Biochemist: How does a small protein grip a surface where a few hydrophobic side chains lie among so many lysines and arginines? The target is anthranilate synthase component 2 from Bacillota: MIIIIDNYDSFTYNLYQYIGEINPEVAVYRNDAISLEELKKMDISHIIISPGPGFPKEAGISLEVIKELGRKIPILGICLGHQAIGEVFGGRVVHGQEMVHGKTSMIQHNGKNIFAEVATPVKATRYHSLVVEKESVPQVLRITAEGPEGEIMGLQHRKYPIFGVQFHPESIATEEGKKILQNFLKIEGGEKA

Our starting minibinder is: GEEEIAEFNNLAVKYVESPGPGDIPPADLDRLEELARKYADDERMGLAADIVLVDVREARAAQ

In silico complex, binder last:
Amino acid sequence: MIIIIDNYDSFTYNLYQYIGEINPEVAVYRNDAISLEELKKMDISHIIISPGPGFPKEAGISLEVIKELGRKIPILGICLGHQAIGEVFGGRVVHGQEMVHGKTSMIQHNGKNIFAEVATPVKATRYHSLVVEKESVPQVLRITAEGPEGEIMGLQHRKYPIFGVQFHPESIATEEGKKILQNFLKIEGGEKA
Amino acid sequence: GEEEIAEFNNLAVKYVESPGPGDIPPADLDRLEELARKYADDERMGLAADIVLVDVREARAAQ
């Protein structure tokens, strides 16, 4: 089963619809409507942490899910979820130089894993005021995508199946966004607990 | 300080890129654990430190 942790995002239904088109065994829980213990009892193949408002510390269970489950269960963090990944591993989440509200950017990426067979550059929707501070990114995270001014647009853990994107693959304005989601859903986790 | 955070991060990446727990020098594993315990209550580094402590425990148990 695929689990979406909803951080009270206005567009969670778009994400749910795209994922459901790929695999109908998907459930959505708000970040304060399910416990880590309940999640540990489920047979989870993938976890997606949604966009949302505010800082990662205010995103309910999201930080604990990454910390406790991400070593074995594939995790994709989108926007706020990407920032939560940065924070779990010791990066700092800060205000960017400008508020980005629903405009697109050309994103350069490494062509691997979630970006396999995705054009580079690729056009993607951005909707954020917060970023992971580039100078604070811990070495266990690899930068996998960048915007036109070198701003971080993607992160991946070097060992664990943990992936983050600052942009919105669930937006219809993101070219190949569904391909990125398909690629993530093909990634397998480690041994089951 | 920042120098110890950099040391922690360097040791953590050395651990995660290691082929297996037997390929990690014991002194590096000891130092990584020491730094992780120091940072366990740190507002910024505490979550990363917790993950490292789980990793160290598993590495020692595999010996």
């Amino acid at each position: 089963m695929i689990i979406i942790i909803d951080n009270y995002d206005s567009f969670t239904y778009n994400l749910y619809q795209y994922i459901g088109e790929i695999n109908p065994e998907v459930a959505v829980y708000r970040n304060d409507a399910i416990s880590l213990e309940e999640l540990k009892k489920m047979d989870i193949s993938h976890i997606i942490i949604s966009p949302g408002p505010g800082f990662p510390k205010e995103a309910g269970i999201s930080l604990e899910v990454i910390k406790e489950l991400g070593r074995k269960i594939p995790i994709l963090g989108i926007c706020l979820g990407h920032q939560a990944i940065g924070e779990v591993f010791g990066g700092r989440v800060v205000h960017g130089q400008e508020m980005v509200h629903g405009k697109t950017s050309m994103i350069q990426h490494n062509g691997k894993n979630i970006f396999a067979e995705v054009a580079t550059p690729v056009k993607a929707t951005r909707y954020h005021s917060l970023v992971v501070e580039k100078e604070s990114v811990p070495q266990v995270l690899r930068i996998t995508a960048e915007g036109p001014e070198g701003e971080i647009m993607g992160l991946q853990h070097r060992k664990y199946p943990i992936f983050g994107v600052q942009f919105h693959p669930e937006s219809i304005a993101t070219e190949e966004g569904k391909k990125i989601l398909q690629n993530f859903l093909k990634i397998e986790g480690g041994e089951k607990a | 300080g920042e120098e110890e955070i950099a040391e922690f991060n360097n040791l953590a990446v050395k651990y995660v890129e290691s082929p297996g727990p037997g390929d990690i020098p014991p002194a590096d594993l000891d130092r990584l654990e020491e730094l992780a315990r120091k940072y366990a209550d740190d507002e910024r580094m505490g979550l990363a430190a917790d993950i490292v402590l789980v990793d160290v425990r598993e590495a020692r148990a595999a010996q």

Structural biologist: It must cover the greasy parts while accommodating the charges around them. All the structures and binding outcomes here are computed, and none is measured.

Biochemist: Take that binder as the baseline. Should alanine in place of Val16, with leucine in place of Ala48, bind worse?

Structural biologist: Yes, far worse, by prediction. In the baseline, Val16 rests against the target's Lys159, while Ala48 touches its Phe89 and makes a backbone hydrogen bond with its Val88. The mutant has no reliable placement, so neither mutation can be singled out.

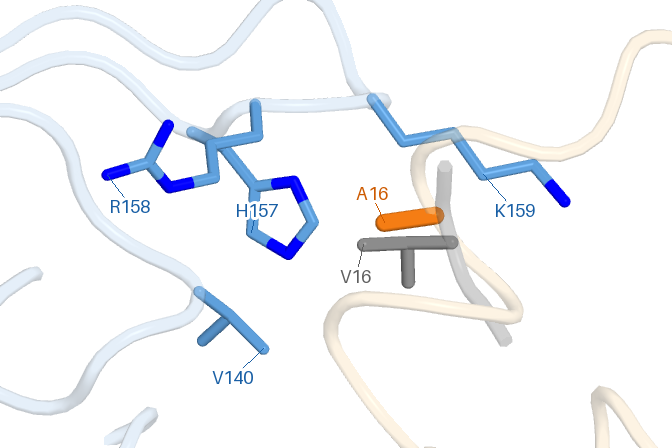
Alanine in place of Val16 near the target's Val140, His157, Arg158 and Lys159, with the old side chain gray, the new orange and the target blue. These views use one predicted model apiece and draw its polar contacts as dashes; the discussion ignores those that don't recur across predictions.

Biochemist: Does lysine in place of Val54 retain, exceed or fall short of baseline binding?

Structural biologist: It is predicted to retain it. Like valine, this third-helix lysine lies against the target's Arg71, and it adds a salt bridge to Glu68 there. That brings no clear benefit, so Val54 stays.

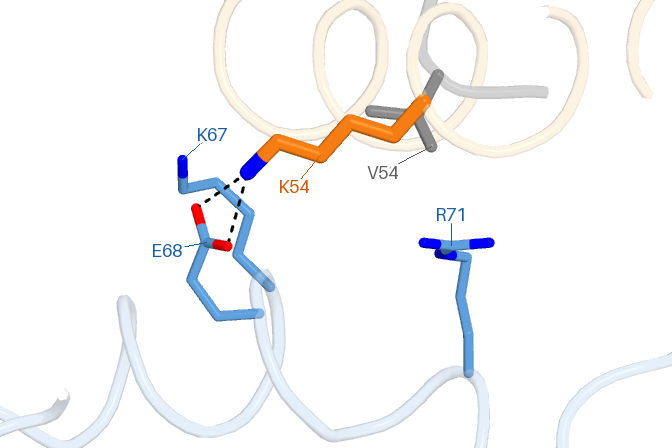
Lysine in place of Val54, with the target's Lys67, Glu68 and Arg71.

Biochemist: Does glycine in place of Val13 lose or gain affinity?

Structural biologist: It gains predicted affinity and becomes the baseline. Valine, in the first helix, presses on the target's Gln139, whereas glycine only grazes Gln139 and Val140. Perhaps removing bulk lets the helix settle better.

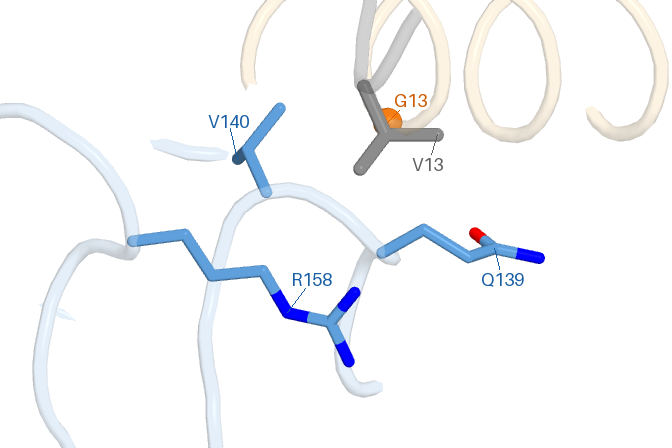
Glycine in place of Val13, with the target's Gln139, Val140 and Arg158.

Biochemist: Would glutamates in place of Tyr15 and Arg57 leave binding unaffected?

Structural biologist: No, modelled binding rises, and both are kept. Neither old residue has a lasting contact, nor does Glu57, while Glu15 just brushes the target's Lys159. Extra negative charge may suit this basic surface, but this mutant cannot divide the credit.

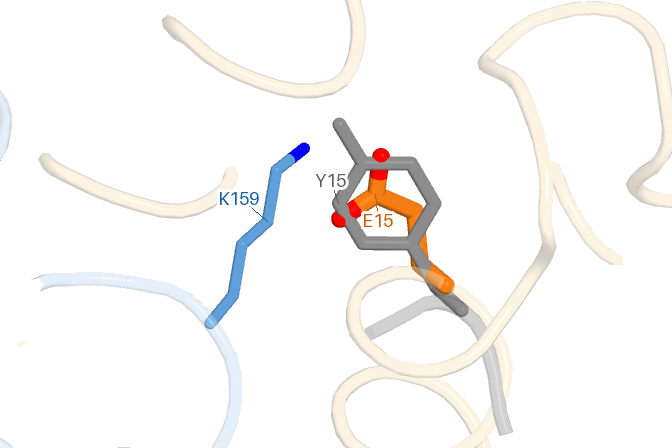
Glutamate in place of Tyr15, with the target's Lys159.

Biochemist: Should glutamine in place of Leu47 bind worse than the baseline?

Structural biologist: Yes, it is expected to, so leucine stays. From the third helix, leucine covers the target's Leu63, Lys67 and Val88. Glutamine loses Leu63, and its polar amide probably suits that greasy patch poorly.

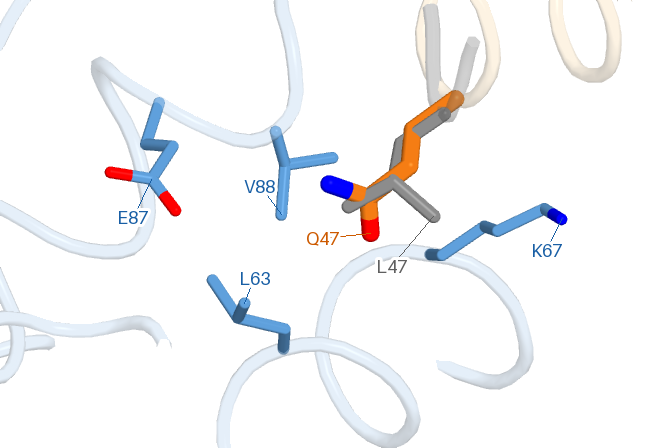
Glutamine in place of Leu47, with the target's Leu63, Lys67, Glu87 and Val88.

Biochemist: Does glutamate in place of Arg44 match, exceed or fall short of the baseline?

Structural biologist: It falls far short in the prediction, with no dependable pose. This loop arginine hydrogen-bonds to the backbone of the target's Gly90 and lies against its Arg92, despite their like charges. Glutamate cannot donate that bond, which may matter more than relieving the repulsion.

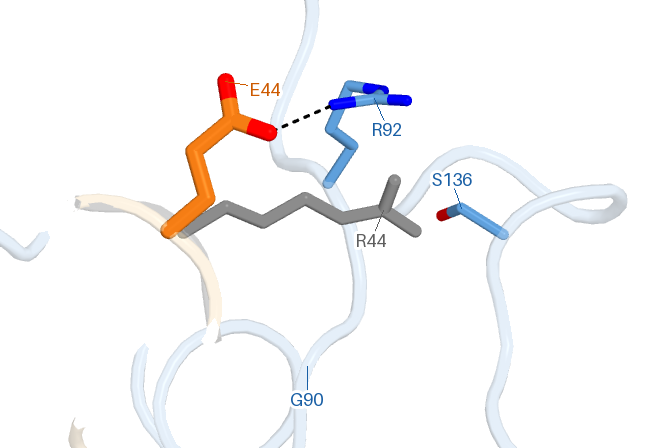
Glutamate in place of Arg44, with the target's Gly90, Arg92 and Ser136.

Biochemist: Does threonine in place of Val16 lose or gain affinity?

Structural biologist: It loses a great deal of computed affinity. Valine now meets the target's Val140, His157 and Lys159, while threonine touches Arg158 and Lys159 instead. Their shapes are similar, so I suspect the hydroxyl is unwelcome.

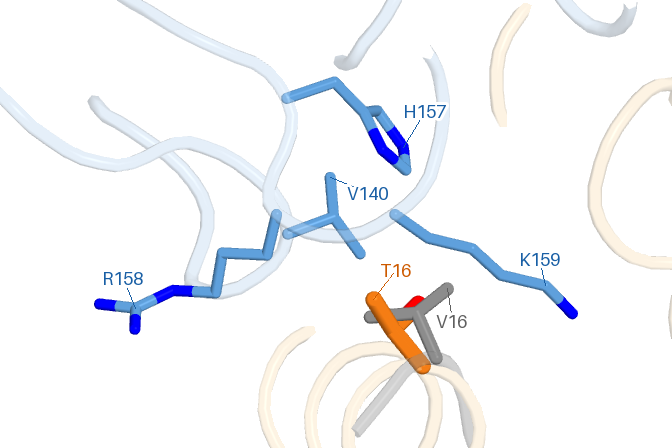
Threonine in place of Val16, with the target's Val140, His157, Arg158 and Lys159.

Biochemist: Is binding unaffected by alanine in place of Glu17, isoleucine in place of Leu47 and proline in place of Glu58?

Structural biologist: No, predicted binding drops sharply, and no credible complex emerges. The lost glutamates form salt bridges with the target's Arg158 and Arg71, respectively. Isoleucine also reshapes a hydrophobic contact, and proline can disrupt a helix, so any of them could contribute.

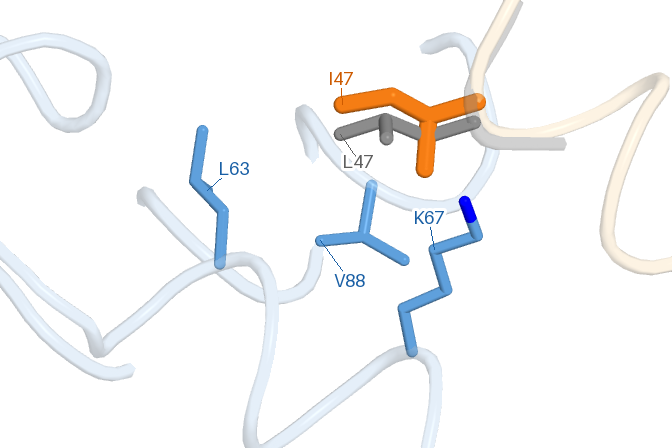
Isoleucine in place of Leu47, with the target's Leu63, Lys67 and Val88.

Biochemist: Should methionine in place of Leu47 bind worse?

Structural biologist: No, it is predicted to bind better, and it joins the baseline. It keeps leucine's contacts with the target's Leu63, Lys67 and Val88 and also reaches Glu87. A longer, flexible nonpolar chain seems to fit well, although the binder's Asp55 loses its salt bridge to the target's Arg71.

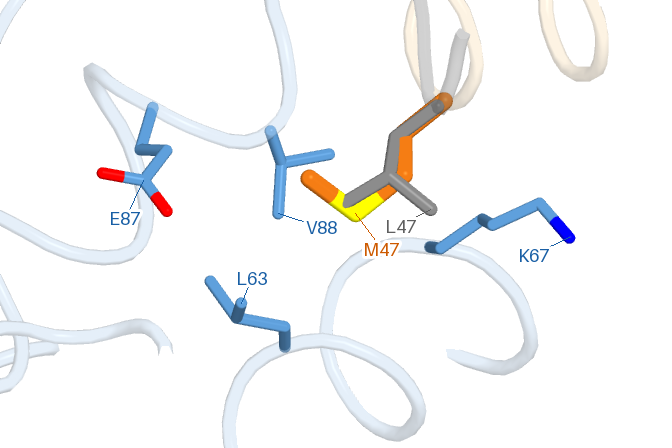
Methionine in place of Leu47, with the target's Leu63, Lys67, Glu87 and Val88.

Biochemist: Does leucine in place of Ala48, with glutamate in place of Asp50, retain baseline binding, exceed it or fall short?

Structural biologist: It retains it in the model, and neither is adopted. Leucine keeps alanine's contacts and adds the target's Val140. Glutamate preserves the salt bridge to the target's Lys67 but approaches its Glu68, so gains and costs may cancel.

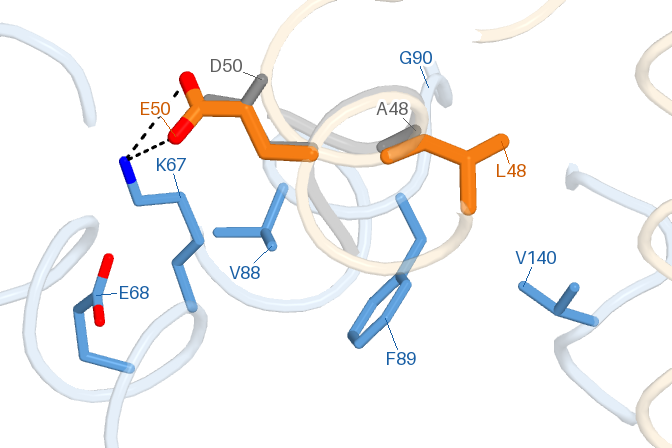
Leucine in place of Ala48 and glutamate in place of Asp50, with the target's Lys67, Glu68, Val88, Phe89, Gly90 and Val140.

Biochemist: Is affinity lost or gained with aspartate in place of Met47, leucine in place of Asp55 and glutamine in place of Glu58?

Structural biologist: Much is lost, by prediction, and the pose becomes uncertain. Aspartate puts charge where methionine covers the hydrophobic patch, and leucine cannot make Asp55's hydrogen bond to the target's Tyr160. Glu58 has no persistent partner in this baseline. The separate effects are unknown.

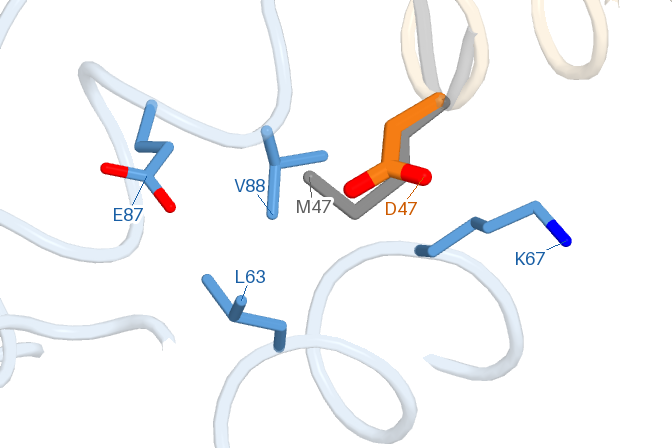
Aspartate in place of Met47, laid onto the earlier design's pose, with the target's Leu63, Lys67, Glu87 and Val88.

Biochemist: Would glutamine in place of Asn9 and arginine in place of Glu43 leave binding unchanged?

Structural biologist: No, computed binding falls steeply. Before and after, position 9 touches the target's Pro138 and position 43 skims its Lys57. Arginine might repel that lysine, but the contacts do not explain so large a loss.

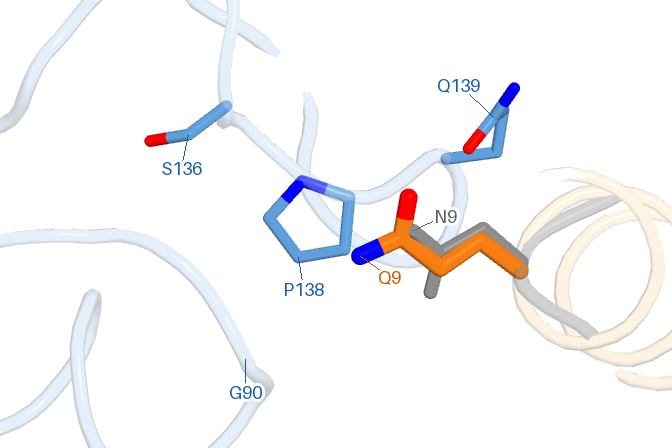
Glutamine in place of Asn9, with the target's Gly90, Ser136, Pro138 and Gln139.

Biochemist: Should valine in place of Arg44, with proline in place of Ala48, bind worse?

Structural biologist: Yes, far worse in the prediction, with no trustworthy placement. Valine cannot donate arginine's hydrogen bond to the target's Gly90, and proline lacks the backbone NH that alanine can offer its Val88. Either could be responsible.

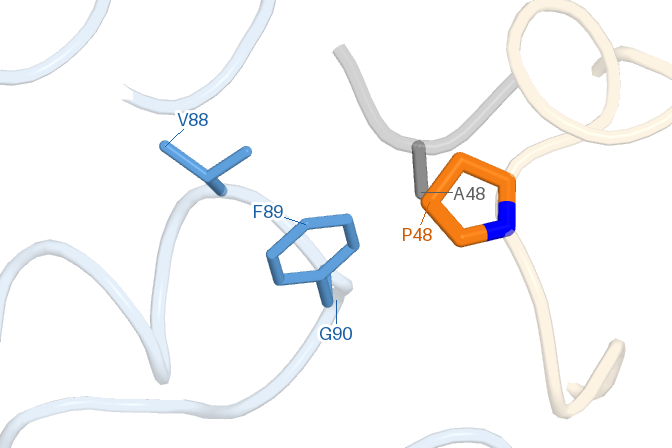
Proline in place of Ala48, with the target's Val88, Phe89 and Gly90.

Biochemist: Take alanine in place of Val16, glutamine in place of Ser18 and lysine in place of Val54. Does that match, exceed or fall short of the baseline?

Structural biologist: It exceeds it in predicted binding, and all three are kept. Alanine trades valine's packing on the target's Val140 and Lys159 for light touches, position 18 still has no steady partner, and Lys54 again pairs with the target's Glu68. The binder's Glu15 and Asp55 gain salt bridges to Lys159 and Arg71, respectively. No single mutation earns the credit, but Ala16, part of an earlier large loss, is tolerated in this setting.

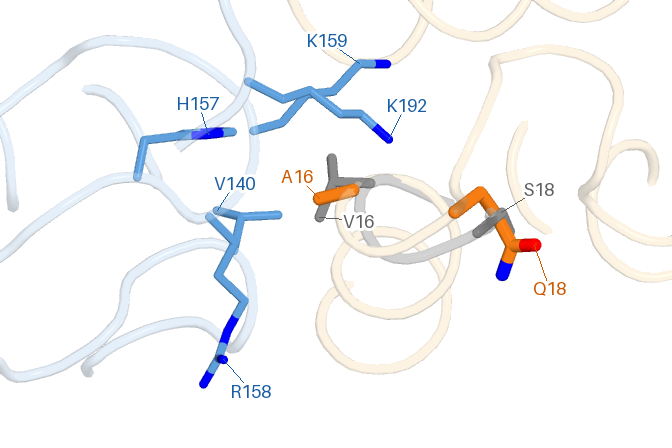
Alanine in place of Val16 and glutamine in place of Ser18, with the target's Val140, His157, Arg158, Lys159 and Lys192.

Biochemist: Does restoring tyrosine in place of Glu15 lose or gain affinity?

Structural biologist: It loses modelled affinity. Tyrosine finds no stable contact, and the target's Lys159 loses its salt bridges to both Glu15 and Asp55. That suggests the acid at position 15 helps in its own right.

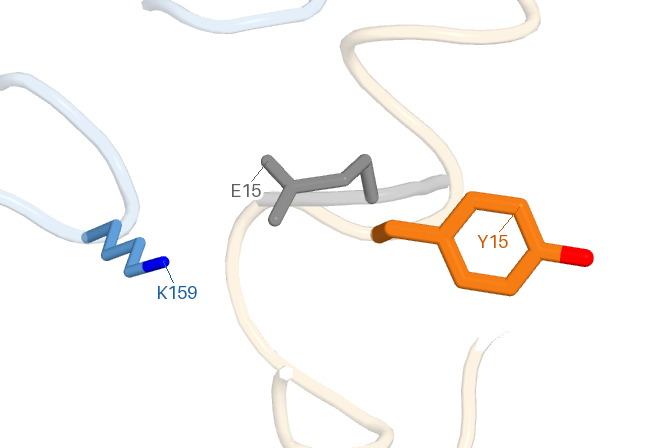
Tyrosine in place of Glu15, with the target's Lys159.

Biochemist: Is binding unaffected by lysine in place of Asn9 together with tyrosine in place of Glu15?

Structural biologist: No, predicted binding drops much further than with tyrosine alone, which implicates the lysine. The same salt bridges vanish. Lys9 still touches the target's Pro138 and adds hydrogen bonds to its Gly90 and Ser136 backbones, while the binder's Arg44 loses its bond to Gly90. The two may compete.

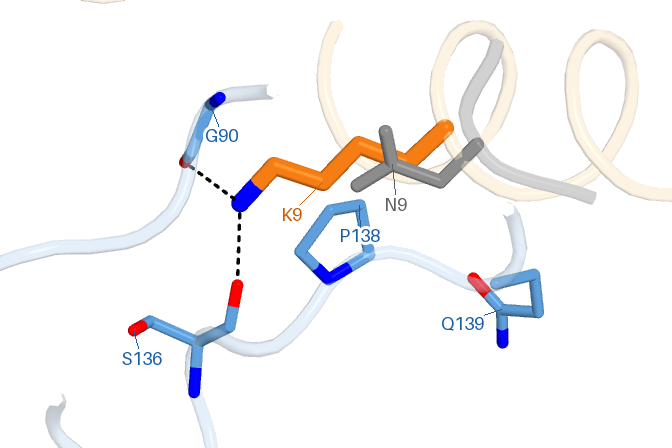
Lysine in place of Asn9, with the target's Gly90, Ser136, Pro138 and Gln139.

Biochemist: Should valine in place of Gly13, with phenylalanine in place of Met47, bind worse?

Structural biologist: Yes, it is expected to bind far worse. Valine presses on the target's Gln139 and Val140, which glycine only grazes, and phenylalanine keeps methionine's contacts except Glu87. Valine's return undoes an earlier gain, so the ring's own cost is unclear.

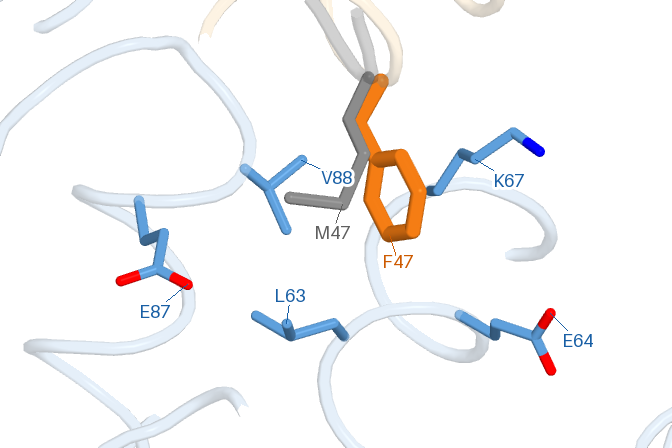
Phenylalanine in place of Met47, with the target's Leu63, Glu64, Lys67, Glu87 and Val88.

Biochemist: Does aspartate in place of Pro25 retain, exceed or fall short of baseline binding?

Structural biologist: It retains it, by prediction. Neither residue at this loop position holds a contact with the target, and proline stays.

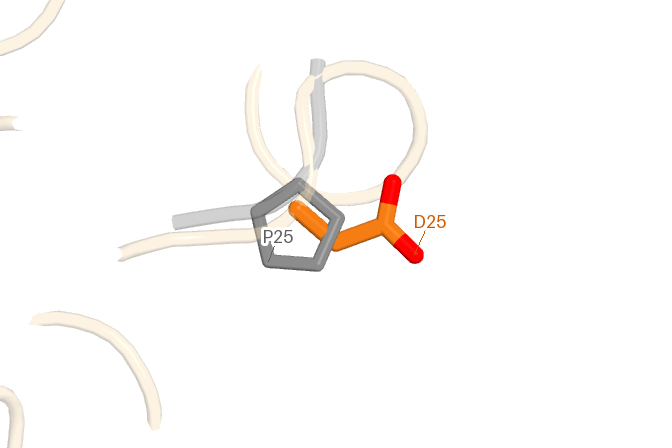
Aspartate in place of Pro25, with no target residue close enough to draw.

Biochemist: Which design is best overall?

Structural biologist: The one carrying Gly13, Glu15, Ala16, Gln18, Met47, Lys54 and Glu57, predicted to bind far better than the start, with a confidently modelled interface: GEEEIAEFNNLAGKEAEQPGPGDIPPADLDRLEELARKYADDERMGMAADIVLKDVEEARAAQ

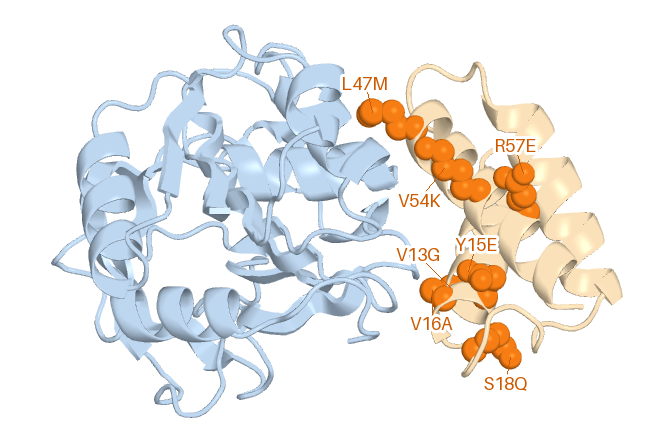
The whole final complex, with the target pale blue, the binder pale orange and side chains that differ from the start as orange spheres.

Biochemist: What does this target want from a binder?

Structural biologist: The predictions favor a flexible nonpolar residue at binder position 47, over the target's Leu63 and Val88, with Ala48 and Ile51 against its Phe89. They favor keeping the hydrogen bonds from Arg44 and position 48 to the target's backbone, and glycine at 13. Around that core, the binder's acids meet the target's bases: Glu15 with Lys159, Glu17 with Arg158, Asp50 with Lys67, and Asp55 and Glu58 with Arg71, though only Glu15 is tested alone.

They disfavor glutamine at 47, glutamate at 44, threonine at 16 and probably lysine at 9. Prolines in the third helix and aspartate at 47 are also suspect, although they appear only alongside other mutations.